We start with a 77-residue minibinder that lays two helices against its target, a DUF4145 domain-containing protein from Actinomycetes.

Target sequence: MPGYSADPYLPHGAEDVFDEPRADIDWLPATVRGRRFEDVPSPVRGAASEAYECQSIHSFRAAILMARSVVEAVAKDQGVVDGPLVKKIDALAERGIISALVKDTAHEIRHMGNEMAHGDFVQDVTEEECDDVLNFMSVLLDAVYQQPAKLTRFRAQRQARTSAKTTH

Starting design: SDDDDDEWLDMLEEMAEIAEVLAEELRERADRVERAARESGSEELEEKAKRIRRVAKRLVEIFEELIEDFKRRRRAS

A model of the two together, with the target as the first chain:
């Protein structure tokens, strides 16, 4: 069965409540699809979306190389610009930008990307391995950008609520 | 150190070489999709081919940019 996303039992815009609108044409062939990364800066967001575009067309090695470049872009965006990626990831954690767990996931992205570059070029990468690496990339972006932005918005709303109470 | 920097540059250059091979793979896939688009008159397949070509271009550019950024910072330090 080709990679059509449409389930025959969901043909007429039946809800896929967590995805891009599956427009009124659910049965369309699998498309080259990126992913939206709210609150992620443009240079990083573009590369992250392009990693998912690679995955969507089953180019798993390209997706992993893209994900590795996203980690570089995150470090650069955060002002961590010196040395090899291993040192940049460690510096992100040391500066408190990412937790120890997120640091470990970023290192796994780095290891997989390095294997694509150095290693057995014919080594097969499974769809599951690719999915895991891109998920690790998404966790990194959530930790660095998305959760802090959500927290900032939440605090602003709570503070506005408190200020409204005080004016009375 | 200079030794770490040389290993880093070598790694990026190897990644750029792999990126070129993968980009060629993607362009060949795009050619097949584009041919199918012309035979069927499908605008959707034509758009898919364009996006695959864009991804191939971006893959190469990303590693070229990383190499250029590294060289620029090395000269500045």
């Amino acid at each position: 069965m080709p990679g059509y996303s449409a389930d025959p039992y969901l043909p007429h815009g039946a809800e896929d409540v967590f995805d891009e609108p599956r427009a009124d044409i659910d049965w369309l062939p699998a498309t080259v699809r990126g992913r939206r990364f709210e609150d992620v800066p443009s240079p990083v967001r573009g590369a992250a979306s392009e990693a998912y575009e690679c995955q969507s067309i089953h180019s798993f090695r390209a997706a992993i190389l893209m994900a590795r470049s996203v980690v570089e872009a995150v470090a650069k965006d955060q002002g961590v610009v010196d040395g090899p990626l291993v040192k940049k990831i460690d510096a992100l954690a040391e500066r408190g930008i990412i937790s120890a767990l997120v640091k470990d996931t970023a290192h796994e992205i780095r290891h997989m990307g390095n294997e694509m570059a150095h290693g057995d070029f014919v080594q097969d990468v499974t769809e599951e391995e690719c999915d895991d690496v891109l998920n690790f990339m998404s966790v990194l972006l959530d930790a660095v950008y998305q959760q802090p932005a959500k927290l900032t918005r939440f605090r602003a709303q709570r503070q506005a609520r408190t200020s409204a109470k005080t004016t009375h | 150190s200079d030794d770490d920097d040389d290993e880093w540059l070598d790694m990026l250059e190897e990644m750029a070489e792999i990126a070129e091979v993968l980009a060629e793979e993607l362009r060949e896939r795009a050619d097949r999709v584009e041919r199918a688009a012309r035979e069927s008159g499908s605008e959707e397949l034509e758009e898919k081919a364009k996006r695959i070509r864009r991804v191939a271009k971006r893959l190469v550019e990303i590693f070229e940019e990383l190499i250029e950024d590294f060289k620029r910072r090395r000269r500045a330090s």

The binder's first helix runs from the target's P84 and K87, past R68 and L65, to I57. Its second helix comes back from the target's V32, over E50 and M66, to K76. Every structure and binding effect described here is a computed prediction, not a measurement. Each mutant is built on the best design so far, the incumbent, and compared with it.

We begin on the second helix, with R to A at position 51 and L to Q at position 59. R51 lies against the target's V32 and hydrogen-bonds to its backbone, while L59 rests on the target's M66. This mutant ranks far lower. It has no reliable modelled pose, so we cannot read new contacts or say which substitution matters more.

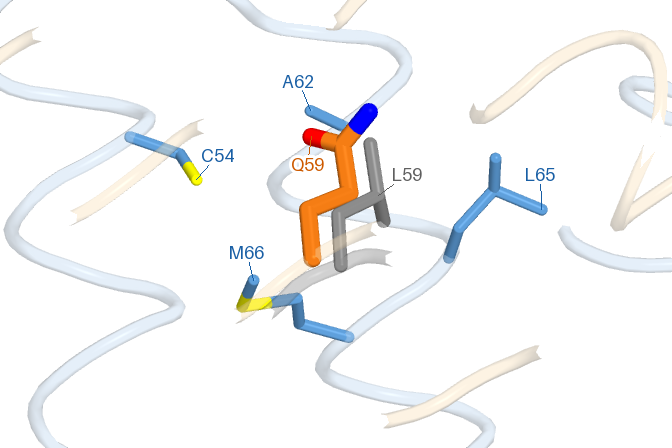
L to Q at position 59 beside the target's C54, A62, L65 and M66, with the old side chain gray, the new one orange and target residues blue. Only one of the repeated predictions is pictured each time, with dashes for its possible hydrogen bonds; only those that persist from model to model count as bonds in the text.

Next come K to I at position 48 and L to K at position 59. K48 hydrogen-bonds to the backbone of the target's A30 and touches T31 and V32; L59 meets the target's M66. The pair is predicted to bind far worse. Again the pose is too uncertain to read, though a charge on a greasy patch is a plausible liability.

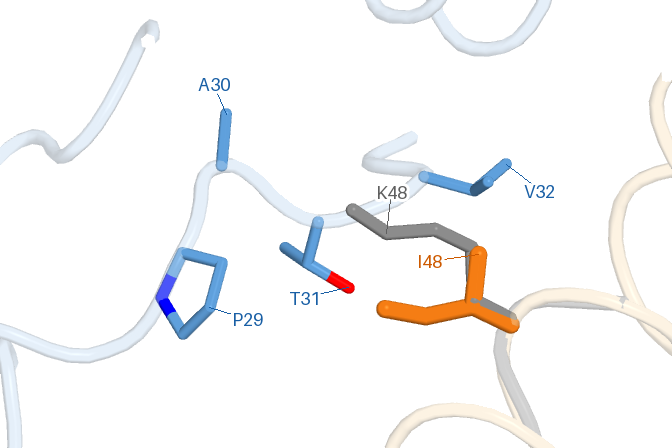
K to I at position 48 near the target's P29 through V32, with the mutant laid onto the earlier design's pose.

Now take R to W at position 58, where arginine lies along the target's E50 and forms a salt bridge with it. We expect a far weaker binder. Tryptophan touches the target's G46 and E50, but the pose shifts, and the binder's K48 and R51 let go of V32. A rigid, neutral ring cannot replace the charge pairing, and its bulk probably displaces the helix.

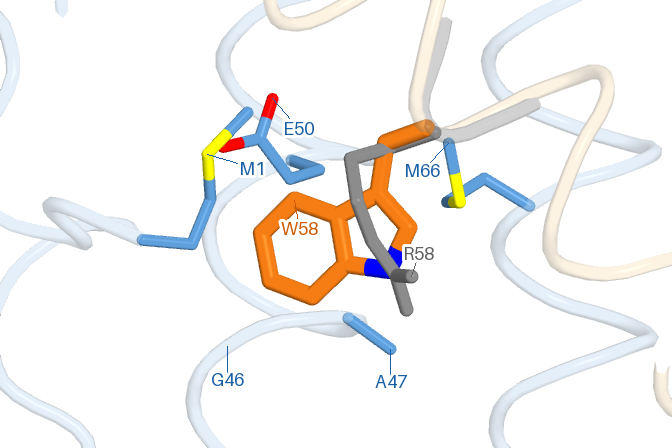
R to W at position 58, with the target's G46, A47, E50 and M66.

R to F at position 58 replaces that same partner of the target's E50. The mutant ranks lower. Phenylalanine reaches the target's A47, E50 and M66, and nearby contacts rearrange, with the binder's I62 moving from M66 to S69. Both aromatic rings give up the salt bridge, which suggests that the positive charge matters here.

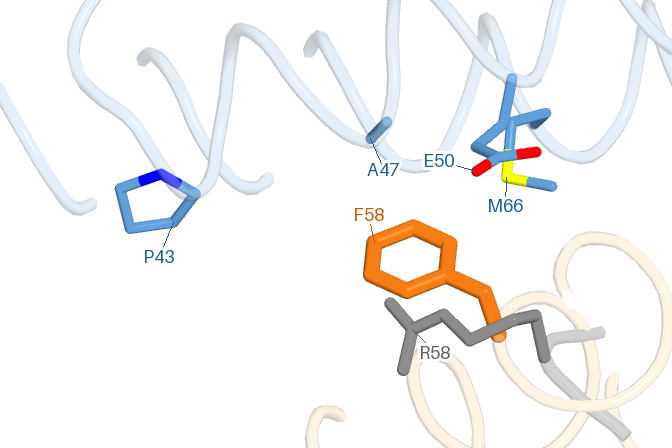
R to F at position 58, with the target's P43, A47, E50 and M66.

The next mutant combines A to S at position 19 with V to P at position 55. A19, on the first helix, only grazes the target's L65, and V55 sits against the target's E53. Predicted binding is worse. Serine makes no lasting contact, while proline touches the target's E50 and C54. Proline cannot donate the backbone hydrogen bond a helix needs, making it the likelier culprit, though the two are not separated.

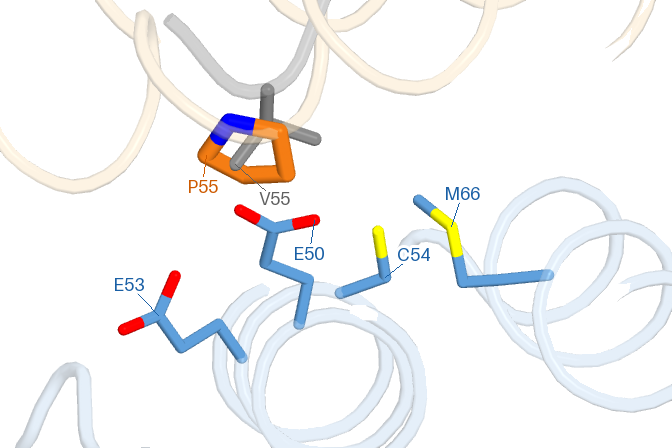
V to P at position 55, with the target's E50, E53, C54 and M66.

Consider K to I at position 48 with L to V at position 59, replacing the lysine at the target's A30–V32 loop and the leucine on M66. The ranking is about the same. I48 lies along the target's P29, A30 and T31, and V59 keeps the M66 contact. This differs from the earlier I48 mutant only at position 59, so valine is favored over lysine there, probably because it keeps the patch nonpolar.

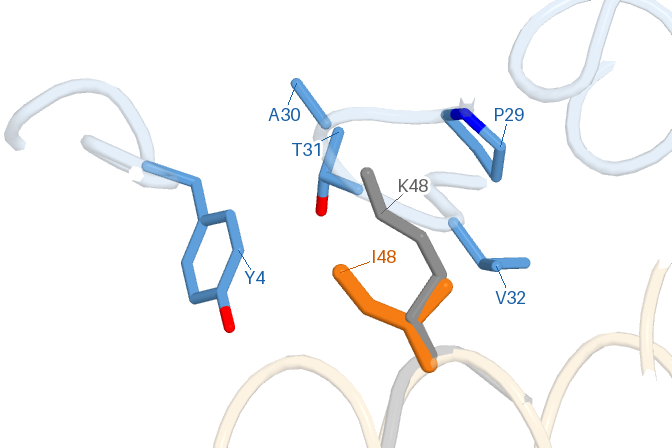
K to I at position 48 near the target's P29 through V32, with the old binder laid onto the new pose.

Now we pair M to S at position 15 with K to F at position 48. M15 nestles among the target's R68, N114 and A117, and K48 holds the backbone of A30. This is expected to be a far weaker binder. F48 finds the target's W27, L28, V32 and I57, but S15 only skims L65, R68 and A117. Lost packing at position 15 is a reasonable explanation, although the phenylalanine may contribute.

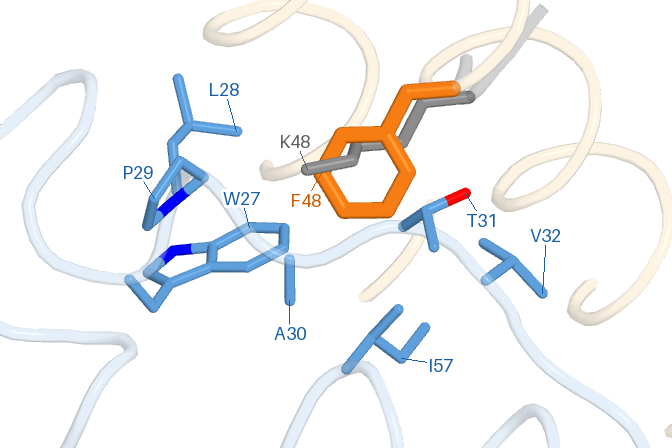
K to F at position 48, with the target's W27 through V32 and I57.

Near the end of the second helix comes R to Q at position 73. The arginine touches the target's V81 and sits close to the like charge of K76. Predicted binding hardly changes. Glutamine removes that charge and hydrogen-bonds to the V81 backbone, while the binder's R51 loses its hydrogen bond to V32. Any local benefit seems small or offset.

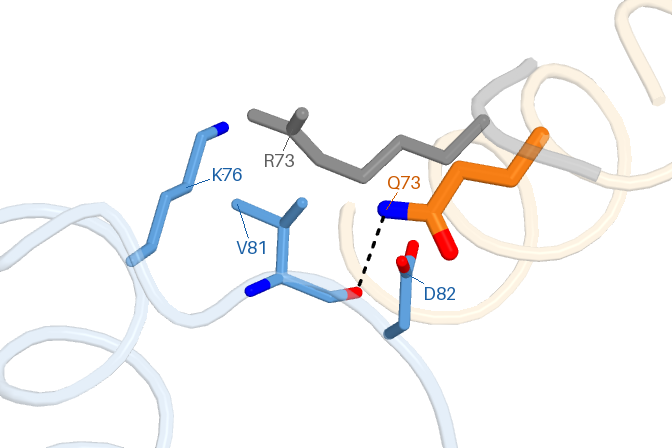
R to Q at position 73, with the target's K76, V81 and D82.

With I to M at position 62, we change another residue resting on the target's M66. The mutant ranks level with the incumbent. Methionine keeps M66 and extends to the target's A47 and S69, so either hydrophobic side chain apparently serves. The starting design remains the incumbent.

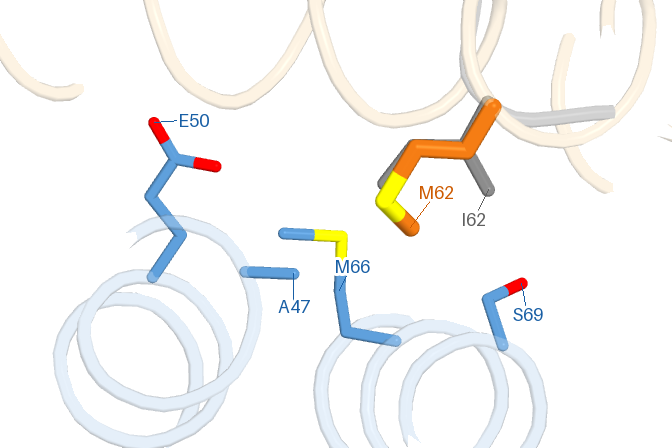
I to M at position 62, with the target's A47, E50, M66 and S69.

Next we change both helices, with M to E at position 11 and F to Y at position 63. M11 lies against the target's N114 and H118, and F63 against L65. The mutant is predicted to bind better. E11 turns to the target's R68, forming a salt bridge, and hydrogen-bonds to the L85 backbone. Y63 keeps L65, adds S69 and hydrogen-bonds to the backbone of both. The binder's W8 also moves, leaving the target's R68, E72 and L85 for D82, G83 and K88. Well-matched polar partners probably help, but neither substitution can take the credit alone. Both carry forward in the new incumbent.

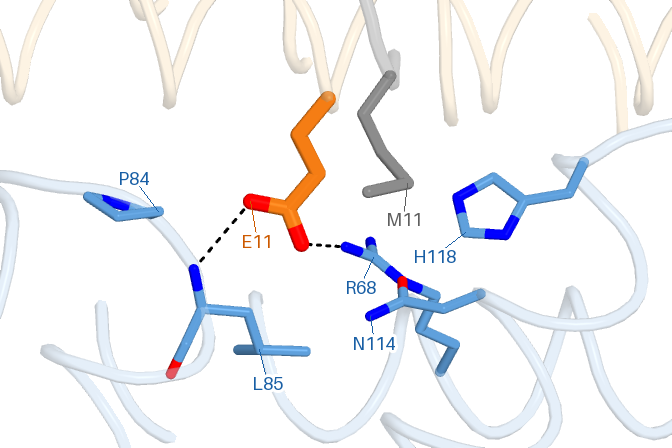
M to E at position 11, with the target's R68, P84, L85, N114 and H118.

On this background we try K to R at position 48 and L to Q at position 59. K48 now touches the target's L28, and L59 covers A62, L65 and M66. We expect about the same binding. Arginine stays on L28; glutamine keeps L65 and M66 and hydrogen-bonds to the A62 backbone. That bond may compensate for its polarity. Q59 fared very differently before, so its effect may depend on the accompanying substitutions.

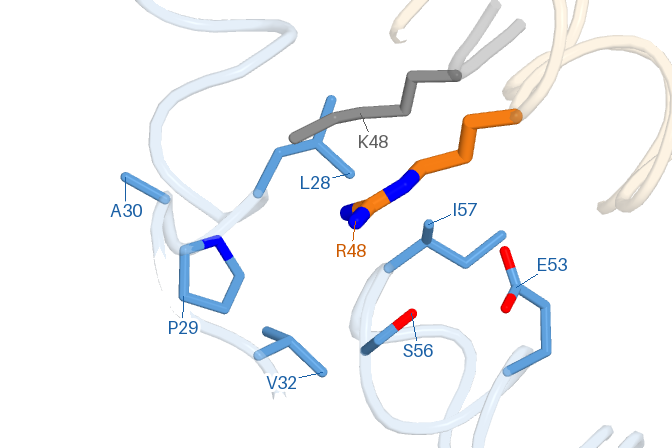
K to R at position 48, with the target's L28, P29, A30, V32, E53 and I57.

Then comes D to H at position 4, where aspartate touches the target's P84 and forms a salt bridge with K87. The ranking barely moves. Histidine retains contact with K87 without the salt bridge, suggesting that this charge pair at the tip of the helix contributes little.

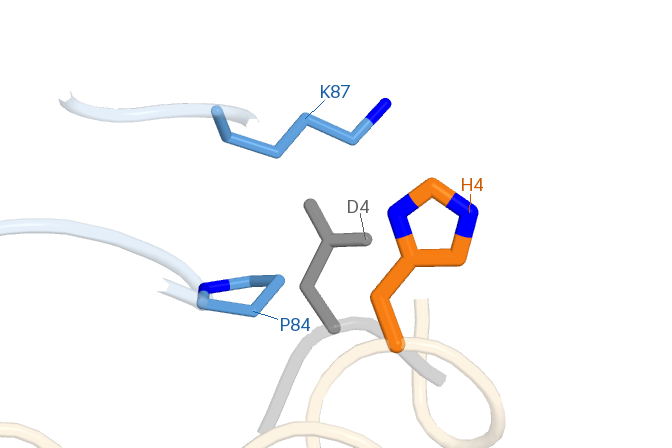
D to H at position 4, with the target's P84 and K87.

Now take R to P at position 54 and L to G at position 59. R54 forms salt bridges with the target's E50 and E53, and L59 covers A62, L65 and M66. The result is a far weaker predicted binder. Proline has no lasting contact, glycine only brushes the target's M66 and S69, and the pose shifts. Both residues tend to destabilize helices, and each removes an interacting side chain, so either could be responsible.

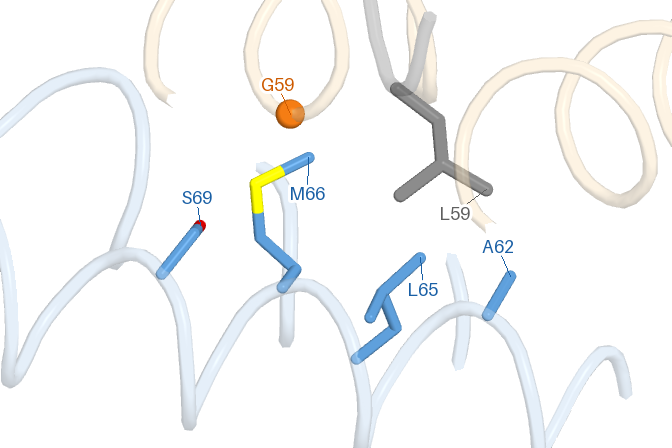
L to G at position 59, with the target's A62, L65, M66 and S69.

We turn to A to K at position 36, late in the first helix, where alanine makes no consistent contact with the target. This mutant ranks higher. Lysine reaches the target's W27, and the binder's R29 gains a salt bridge with the target's D26. The long side chain probably extends the interface by lying against the ring. K36 joins the incumbent.

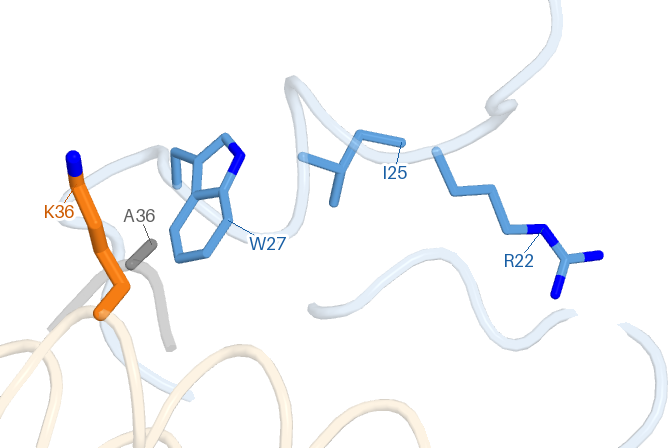
A to K at position 36, with the target's R22, I25 and W27.

Next are R to A at position 51 and V to L at position 55. R51 touches the target's V32 and hydrogen-bonds to its backbone, while V55 meets E53. Together they are expected to make a stronger binder. Alanine keeps V32 without the hydrogen bond, and leucine spreads across the target's E50, E53 and C54. Fuller packing may explain the gain, as may the readiness of both residues to form helices. Both carry forward, their separate effects unknown. A51 also appeared in the first mutant, so it too must be judged in context.

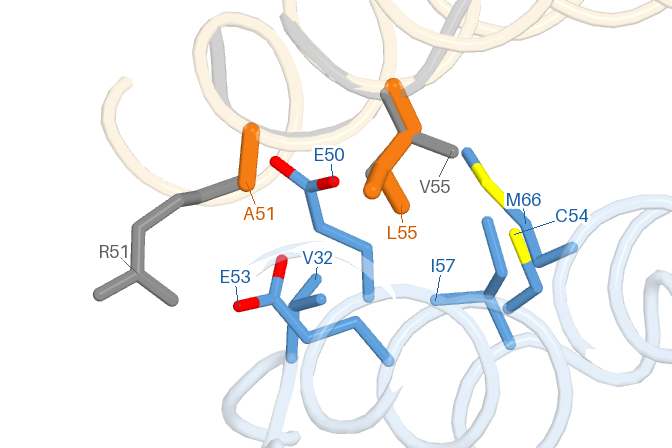
V to L at position 55 and R to A at position 51, with the target's V32, E50, E53, C54, I57 and M66.

With I to V at position 18, we shorten a side chain touching the target's L65, M116, A117 and F121. Predicted binding is essentially unchanged. Valine loses M116 but keeps the rest, which seems to be enough. The incumbent stays.

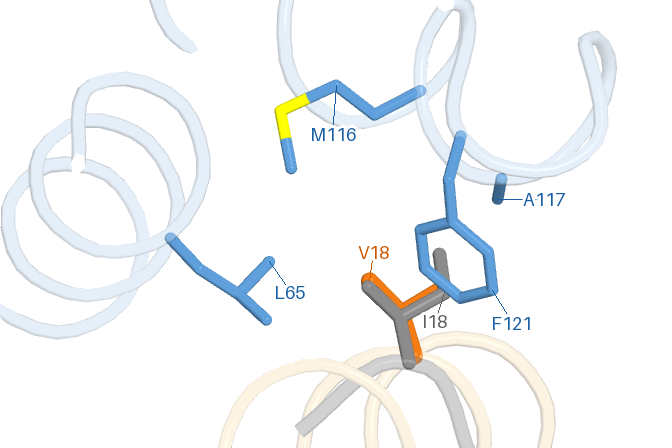
I to V at position 18, with the target's L65, M116, A117 and F121.

The best design overall therefore carries E11, K36, A51, L55 and Y63. It ranks far higher than the start, and its interface is predicted with confidence.

Final design: SDDDDDEWLDELEEMAEIAEVLAEELRERADRVERKARESGSEELEEKAKAIRRLAKRLVEIYEELIEDFKRRRRAS

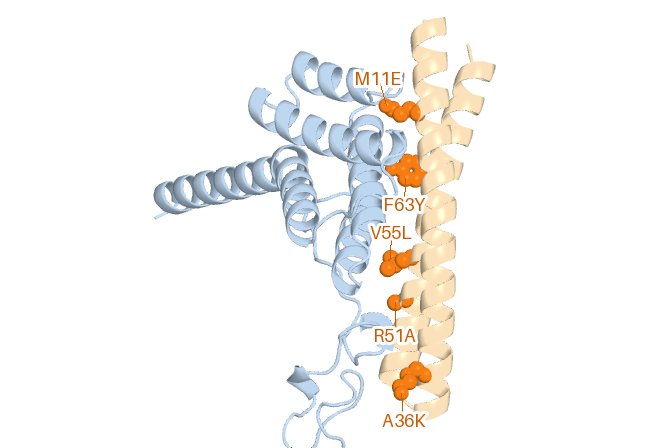
The whole final complex, with the target pale blue, the binder pale orange and side chains that differ from the start as orange spheres.

So what does this target want? The predictions favor a largely nonpolar center, with the binder's M15, I18, L22, L59 and I62 covering the target's surface around A62, L65, M66 and A117. Around it they favor matched polar groups: glutamate at position 11 for the target's R68, together with tyrosine at 63 for the L65 and S69 backbone, and arginine at 58 for E50, supported by R54. Toward the turn between the helices, they favor lysine at 36 against the target's W27, and leucine at 55 paired with alanine at 51. Positions 4 and 73 look flexible, and 18 and 62 accept similar hydrophobic residues.

The predictions argue against aromatic rings at position 58 and lysine at 59. Less firmly, because these came in pairs, they disfavor proline or glycine within the second helix and a small polar residue at 15.